The target, a PB1 domain-containing protein from Clupeocephala: MSMTVKAYVIGKDDCHKEIRRFGVDQDVSTSFEYLKLKVLDVFLGLRTVPFQMYYKDEDGDLIAFSSDDELMMGLAVVKEGTFRLYIKRK

The starting design, a 78-residue minibinder: SRFERFQRKIQRFRAIARRLRAARSREEIRRAREEVERLVDEVLEEARRRPRIARAARRIARLMIRRFRRKVRRKLAA

Modelled complex:
Amino acid sequence: MSMTVKAYVIGKDDCHKEIRRFGVDQDVSTSFEYLKLKVLDVFLGLRTVPFQMYYKDEDGDLIAFSSDDELMMGLAVVKEGTFRLYIKRK
Amino acid sequence: SRFERFQRKIQRFRAIARRLRAARSREEIRRAREEVERLVDEVLEEARRRPRIARAARRIARLMIRRFRRKVRRKLAA
Repeated sequence: MSMTVKAYVIGKDDCHKEIRRFGVDQDVSTSFEYLKLKVLDVFLGLRTVPFQMYYKDEDGDLIAFSSDDELMMGLAVVKEGTFRLYIKRK
Repeated sequence: SRFERFQRKIQRFRAIARRLRAARSREEIRRAREEVERLVDEVLEEARRRPRIARAARRIARLMIRRFRRKVRRKLAA
């Protein structure tokens, strides 16, 4: 079974600049490095710049993550098989 | 899997955080804090019983503590 990722590249004002969807096999869905590689595959403009990944918590705050354990905190409440991922260029 | 093992506990943490956001009294805040403390104790007990997941369990417990404490500080400052 796969998880759908809806990924938003957002600006400093949180405006959505680019949105893409991609699938992640459930067997690797908790791998931060695998997720990062998929992001680079679908967002060509991110290959040459550093970026930070976030999920939204229960207060609507963007929570930075950069490890498997932090990613698991966001994945635990995925609804309807879609993980919403937010990306800011550094 | 490690995710399956911790998923329910993380879901419980986020439910407690939602109750903290809705809290209107210091008693409700205190109860939410006590619930997180019990949850963290459960995660740490699992780390002691299962060495193969201990590092992940300790990191998850630290994340819960830190994130909940930040939420309480914001709540009380509002």

The site combined two kinds of surface. A target helix presented nonpolar Met72, Met73, Leu75, Ala76 and Val77 next to acidic Asp68, Asp69 and Glu70. Neighbouring strands and loops supplied Tyr55 and an acidic cluster of Asp57, Glu58, Asp59 and Asp61. The binder's first helix covered much of the nonpolar patch, while its third offered mostly basic side chains to the acids.

All structures were computed, and every change in binding reflects how a structure prediction model rated the variant's interface, with nothing measured. Each round made substitutions in the parent, the best binder design up to that point.

## Round 1: I10M, R18E, L63K

In the binder's first helix, Ile10 lay against target Met72, Met73 and Ala76, and Arg18 against target Glu58. Leu63, in the third helix, touched target Asp69, Glu70 and Met73. Replacing all three was predicted to impair binding severely, and no reliable pose emerged. Plausibly, Glu18 repelled target Glu58, while Lys63 brought a charge against a methionine.

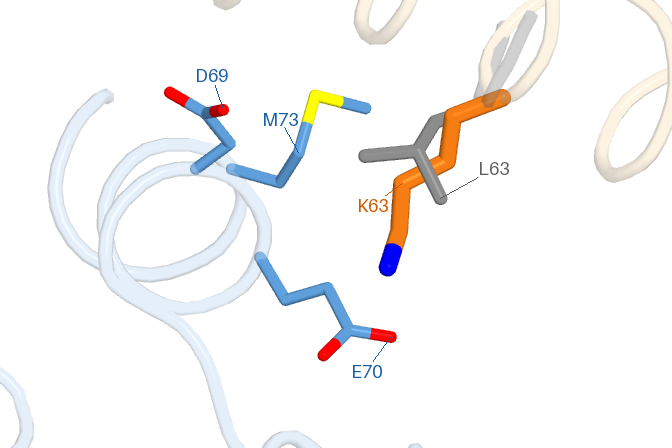
L63K, laid onto the parent's pose near target Asp69, Glu70 and Met73, with the old side chain gray, the new one orange and target residues blue. Here and below, any dashes link polar atoms that lie close in one sampled model; the description keeps to bonds found in a majority of the models.

## Round 2: F13H, R52G, R59G

Binder Phe13 rested on target Met73 and binder Arg59 on target Asp69; Arg52, in a loop, had no lasting contact. The variant was expected to be a stronger binder and became the parent. His13 and Gly59 only grazed the old partners, but binder Ile60 reached target Met73 and binder Arg66 paired with target Glu70. Removing bulk may have let the third helix settle more closely.

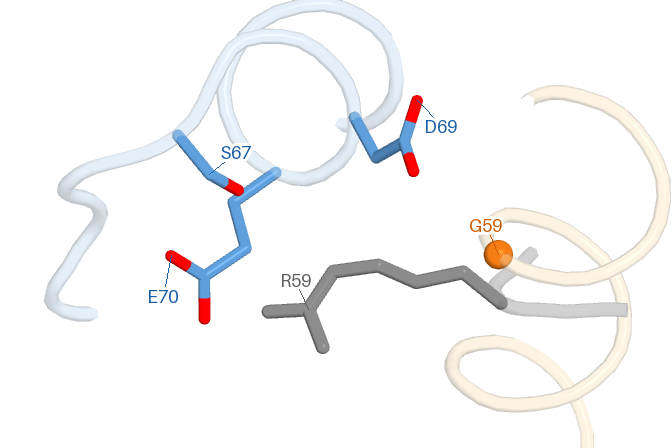
R59G with target Ser67, Asp69 and Glu70.

## Round 3: I10L, R67H

Binder Ile10 sat on the nonpolar patch, while binder Arg67 hydrogen-bonded to target Tyr55 and formed a salt bridge with Glu70. The result was a predicted loss. Leu10 kept both target methionines but left Ala76, and His67 turned to target Asp57 and Glu58. Either the altered branching at position 10 or the lost charge at 67 could have been responsible.

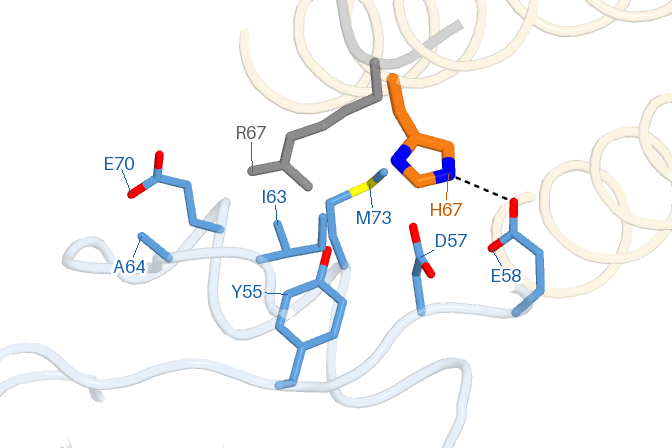
R67H with target Tyr55, Asp57, Glu58, Glu70 and Met73.

## Round 4: F3L, I10L, K71L

Binder Phe3 spanned target Thr30, Met72, Leu75 and Ala76, close to where Ile10 packed. Binder Lys71 formed salt bridges with target Asp57, Glu58 and Asp59. Leucine at all three positions was predicted to be strongly deleterious, and the complex could not be modelled with confidence. Leucine offers less surface than phenylalanine and cannot pair with carboxylates, so both parts of the interface may have suffered.

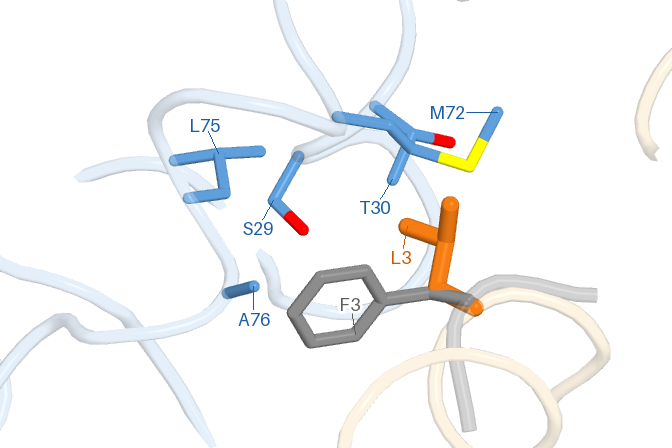
F3L, superimposed on the parent's pose, with target Thr30, Met72, Leu75 and Ala76.

## Round 5: H13W, R14L, R55Y

Binder His13 and Arg55 lightly touched target Met73 and Asp69, respectively. Binder Arg14 paired with target Glu58 and leaned on Val77. This variant was expected to be a weaker binder. Trp13 packed against target Met73 and Leu14 against Ala76 and Val77, while binder Tyr55 found no partner. The added nonpolar contact apparently did not repay the lost salt bridges, which included that of binder Arg66 with target Glu70.

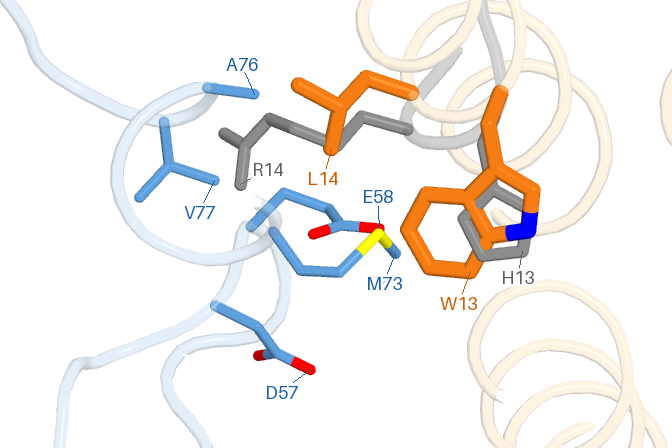
R14L and H13W with target Glu58, Met73, Ala76 and Val77.

## Round 6: I60T, R67D, R74E

All three substitutions lay in the binder's third helix. Ile60 touched target Asp69, Met72 and Met73, Arg67 engaged target Tyr55 and Glu70, and Arg74 paired with target Asp61. A large predicted loss followed, with no dependable pose. Two charge reversals facing an acidic surface were the likely cause, although the smaller, polar Thr60 may also have packed poorly.

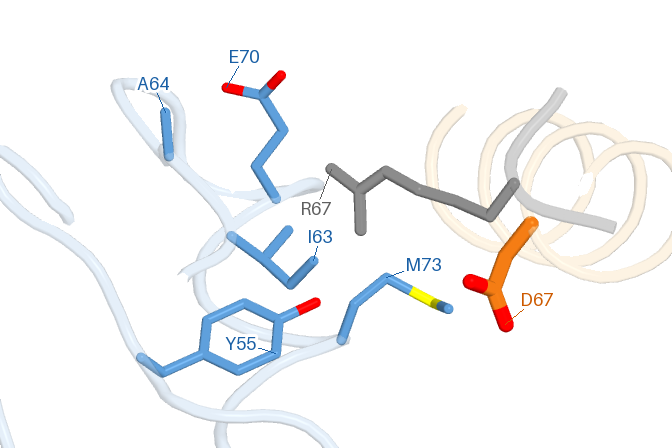
R67D with target Tyr55, Ile63, Glu70 and Met73.

## Round 7: A17Q, K71F, R74L

Binder Ala17 lay against target Glu58, and binder Lys71 and Arg74 together held the target's acidic cluster. The substitutions were predicted to impair binding greatly. The binder adopted a different pose, in which Gln17 brushed target Asp27 and neither Phe71 nor Leu74 made steady contact. The two lost charges had probably helped to fix its orientation.

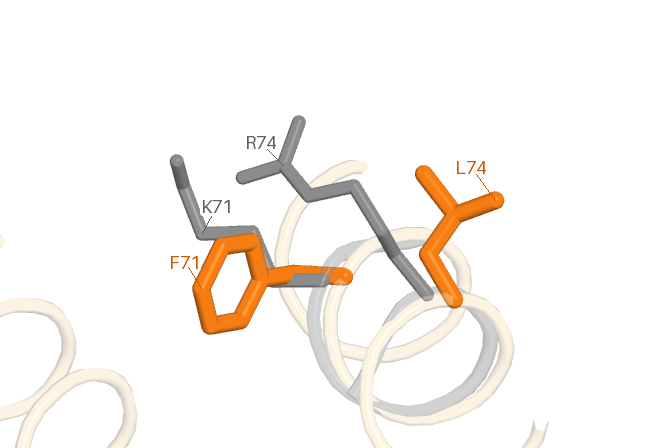
K71F and R74L, with the old binder laid onto the new pose and no target residue near enough to draw.

## Round 8: Q7L, A78Q

Binder Gln7 rested on target Ala76, whereas the terminal Ala78 had no steady contact. The pair was predicted to be beneficial and was carried into the new parent. Leu7 kept the Ala76 contact and Gln78 stayed free. Binder Met64 gained target Met73, though binder Arg66 let go of target Glu70. Leucine was the likelier contributor, since a hydrocarbon side chain suits this nonpolar surface better than an amide.

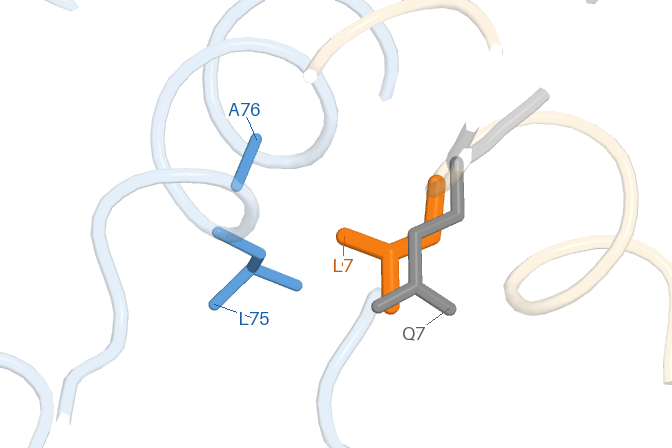
Q7L with target Leu75 and Ala76.

## Round 9: R14F, R50N, A56F

Binder Arg14 paired with target Glu58 and touched Ala76 and Val77. Binder Ala56 just reached target Asp69, and the loop residue Arg50 had no partner. The variant was expected to be a much weaker binder. Yet Phe14 covered target Met73, Ala76 and Val77, and Phe56 covered Asp68, Asp69 and Met72; Asn50 stayed free. Binder Met64 lost target Met73 and binder Arg67 left target Tyr55, hinting that the rings disturbed the surrounding fit.

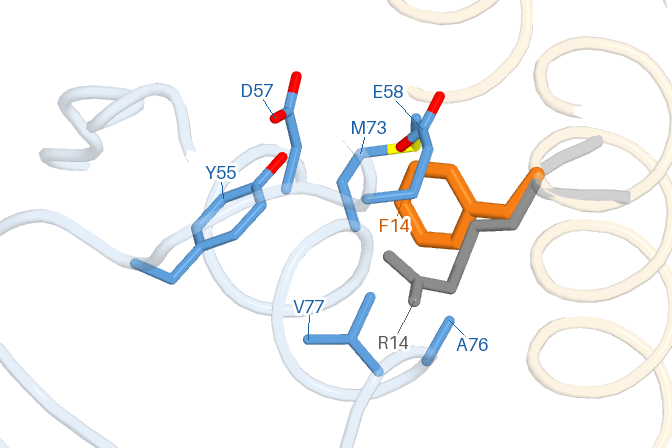
R14F with target Glu58, Met73, Ala76 and Val77.

## Round 10: I65R, R67H

Binder Ile65 made no lasting contact, and binder Arg67 hydrogen-bonded to target Tyr55. The substitutions were predicted to be about neutral, so the parent was retained. Arg65 found no partner, and His67 only skimmed target Tyr55, Ile63 and Met73. The hydrogen bond thus seemed dispensable in this parent.

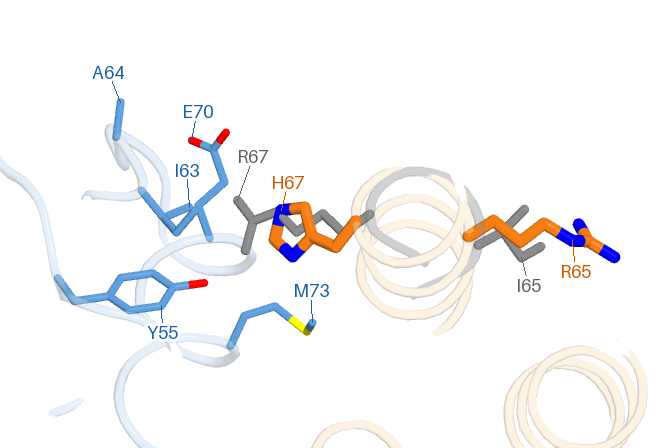
R67H and I65R with target Tyr55, Ile63, Glu70 and Met73.

## Round 11: R19A, G59R

Binder Arg19 had no steady partner, and binder Gly59 made only glancing contact with target Asp69. The outcome was a large predicted loss. Ala19 stayed out of the interface, while the restored Arg59 packed against Asp69 and formed a salt bridge with it. The contacts did not explain the loss. Together with round 2, it suggested that a long side chain at 59 hindered close approach, though an effect of R19A could not be excluded.

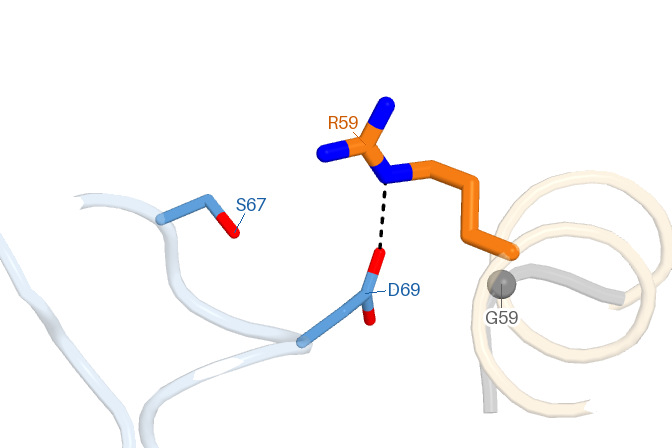
G59R with target Ser67 and Asp69.

## Round 12: R14F, A56F, R67H

In the parent, Arg14 linked target Glu58 to the nonpolar patch, Ala56 grazed target Asp69, and Arg67 bonded to target Tyr55. The combination was predicted to impair binding. Both rings packed as in round 9, and His67 hydrogen-bonded to target Glu58. However, binder Phe3, Phe6 and Ile60 lost target Leu75, Met72 and Met73, respectively. The rings seemed to displace existing packing, as expected of a crowded interface.

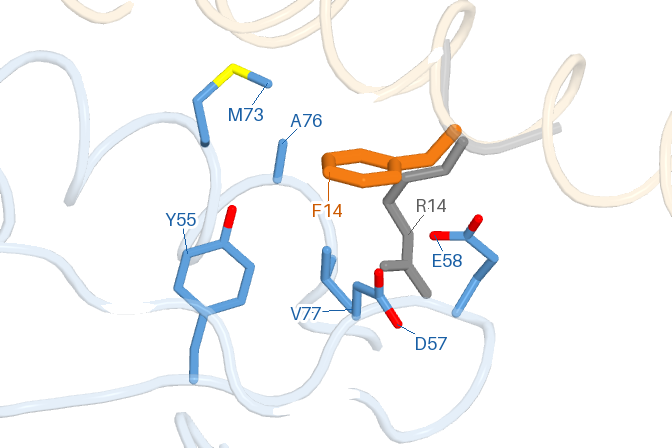
R14F with target Tyr55, Glu58, Met73, Ala76 and Val77.

## Round 13: F3Y, R67Q

Binder Phe3 touched target Thr30, Met72 and Leu75, and binder Arg67 was still bonded to target Tyr55. Predicted binding was essentially unchanged, and the parent stayed. Tyr3 retained only Thr30, while Gln67 preserved the hydrogen bond. Keeping a ring at one position and a hydrogen-bonding group at the other was apparently enough.

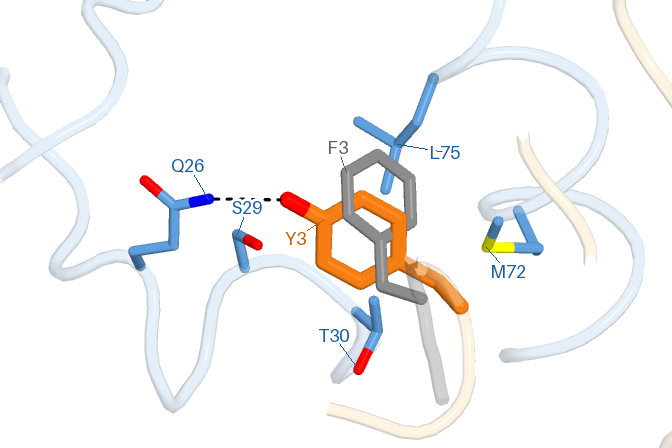
F3Y with target Gln26, Thr30, Met72 and Leu75.

## Round 14: I10A, R14F, A56F

Binder Ile10 occupied the middle of the nonpolar patch, on target Met72, Met73 and Ala76. To either side, binder Arg14 reached target Glu58, Ala76 and Val77, and binder Ala56 approached target Asp69. This set was predicted to improve binding and gave the new parent.

Ala10 scarcely touched the patch, and the rings found the same partners as before. Binder Arg2 gained a hydrogen bond to target Thr30 and a salt bridge with Asp68, and binder Phe3 reached target Gln26. The same rings had accompanied predicted losses in rounds 9 and 12, where Ile10 remained, so alanine probably made room for them. Those rounds each carried another substitution, which left the comparison imperfect.

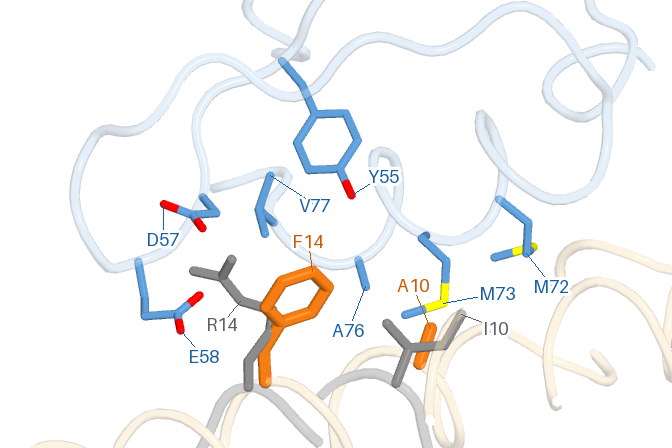
R14F and I10A with target Glu58, Met72, Met73, Ala76 and Val77.

## Round 15: L7Q, F56A, R67H

Binder Leu7 now lay on target Met72, Phe56 on target Asp68, Asp69 and Met72, and Arg67 paired with target Asp57 and Glu58. Replacing them was predicted to be highly deleterious. Gln7 and Ala56 made only faint contacts, His67 hydrogen-bonded to Asp57, and binder Arg2 lost its bonds to the target. With position 10 already small, two further losses of nonpolar surface probably left the patch underfilled.

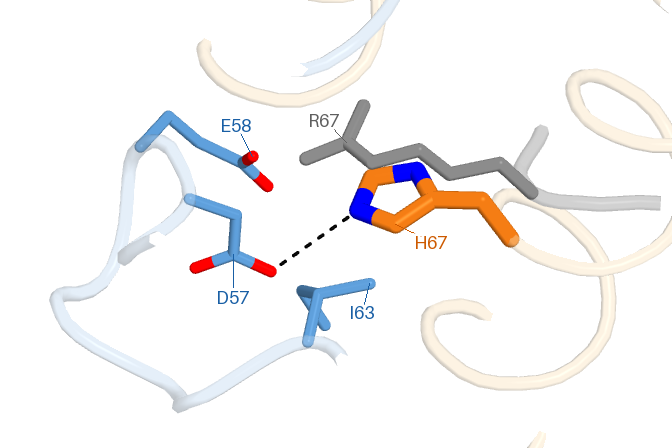
R67H with target Asp57, Glu58 and Ile63.

## Round 16: F3A, A17V, R62G

Binder Phe3 covered target Gln26, Thr30 and Leu75. Binder Ala17 brushed target Glu58, and binder Arg62 paired with target Asp69. A far weaker binder was expected from this variant. Ala3 hardly reached target Thr30 and Met72, Val17 and Gly62 had no steady contacts, and binder Arg67 lost its salt bridges. Removing the ring likely loosened one end of the interface, while glycine gave up a charge pair and may have destabilized the helix.

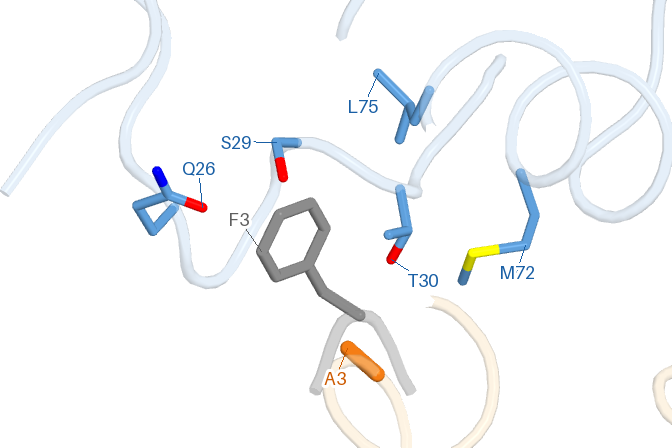
F3A with target Gln26, Thr30, Met72 and Leu75.

## Round 17: R18Q, F56M, I60V

Binder Arg18 rested on target Glu58. Binder Phe56 and Ile60 both touched target Asp69 and Met72, with Phe56 also reaching Asp68. The predicted loss was large. Gln18 barely met Glu58, Met56 kept only Asp68, and Val60 only Asp69. Both third-helix positions had withdrawn from target Met72, suggesting that size and shape mattered there as well as nonpolar character.

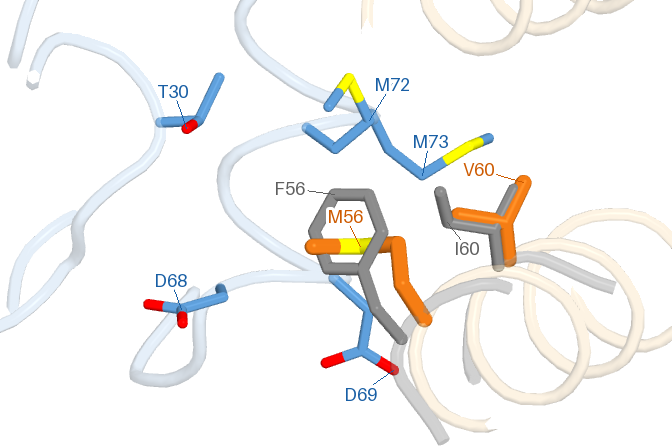
F56M and I60V with target Asp68, Asp69, Met72 and Met73.

## The resulting design

The best design came from round 14: SRFERFLRKAQRHFAIARRLRAARSREEIRRAREEVERLVDEVLEEARRRPGIARFARGIARLMIRRFRRKVRRKLAQ

It carried Q7L, I10A, F13H, R14F, R52G, A56F, R59G and A78Q. Its interface was modelled with confidence, and it was expected to be a much stronger binder than the starting design.

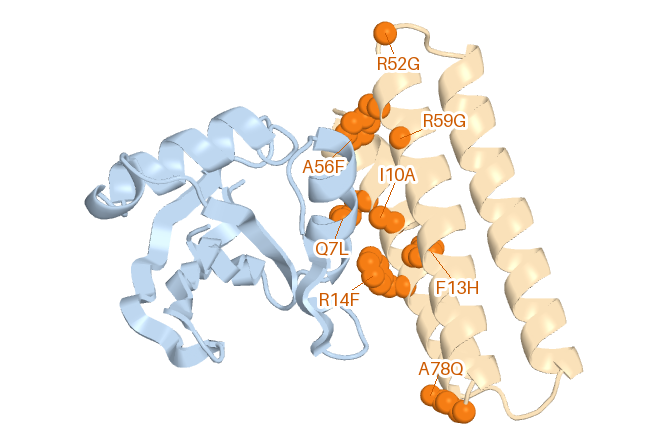
The final complex, with the target pale blue, the binder pale orange and side chains that differ from the start as orange spheres.

## What the target wants

No substitution was tested alone, so these preferences were inferred from combinations. The predictions favored close nonpolar coverage of the target helix. Binder Phe6, Leu7, Phe56 and Ile60 surrounded target Met72, while binder His13, Phe14, Leu63 and Met64 gathered on target Met73. The rings at 14 and 56 were favored only alongside a small residue at 10. Binder position 3 suited an aromatic side chain near target Thr30, and position 59 suited glycine over arginine.

Against the target's acids, the predictions favored positive charge, especially binder Lys71 and Arg74, supported by Arg2, Arg21 and Arg62. Binder position 67 was more forgiving, accepting histidine or glutamine in one parent. The changes to avoid were acidic or nonpolar replacements for Lys71 or Arg74, new acids facing the target's own, smaller side chains at 3, 56 or 60, and added bulk with no room made for it.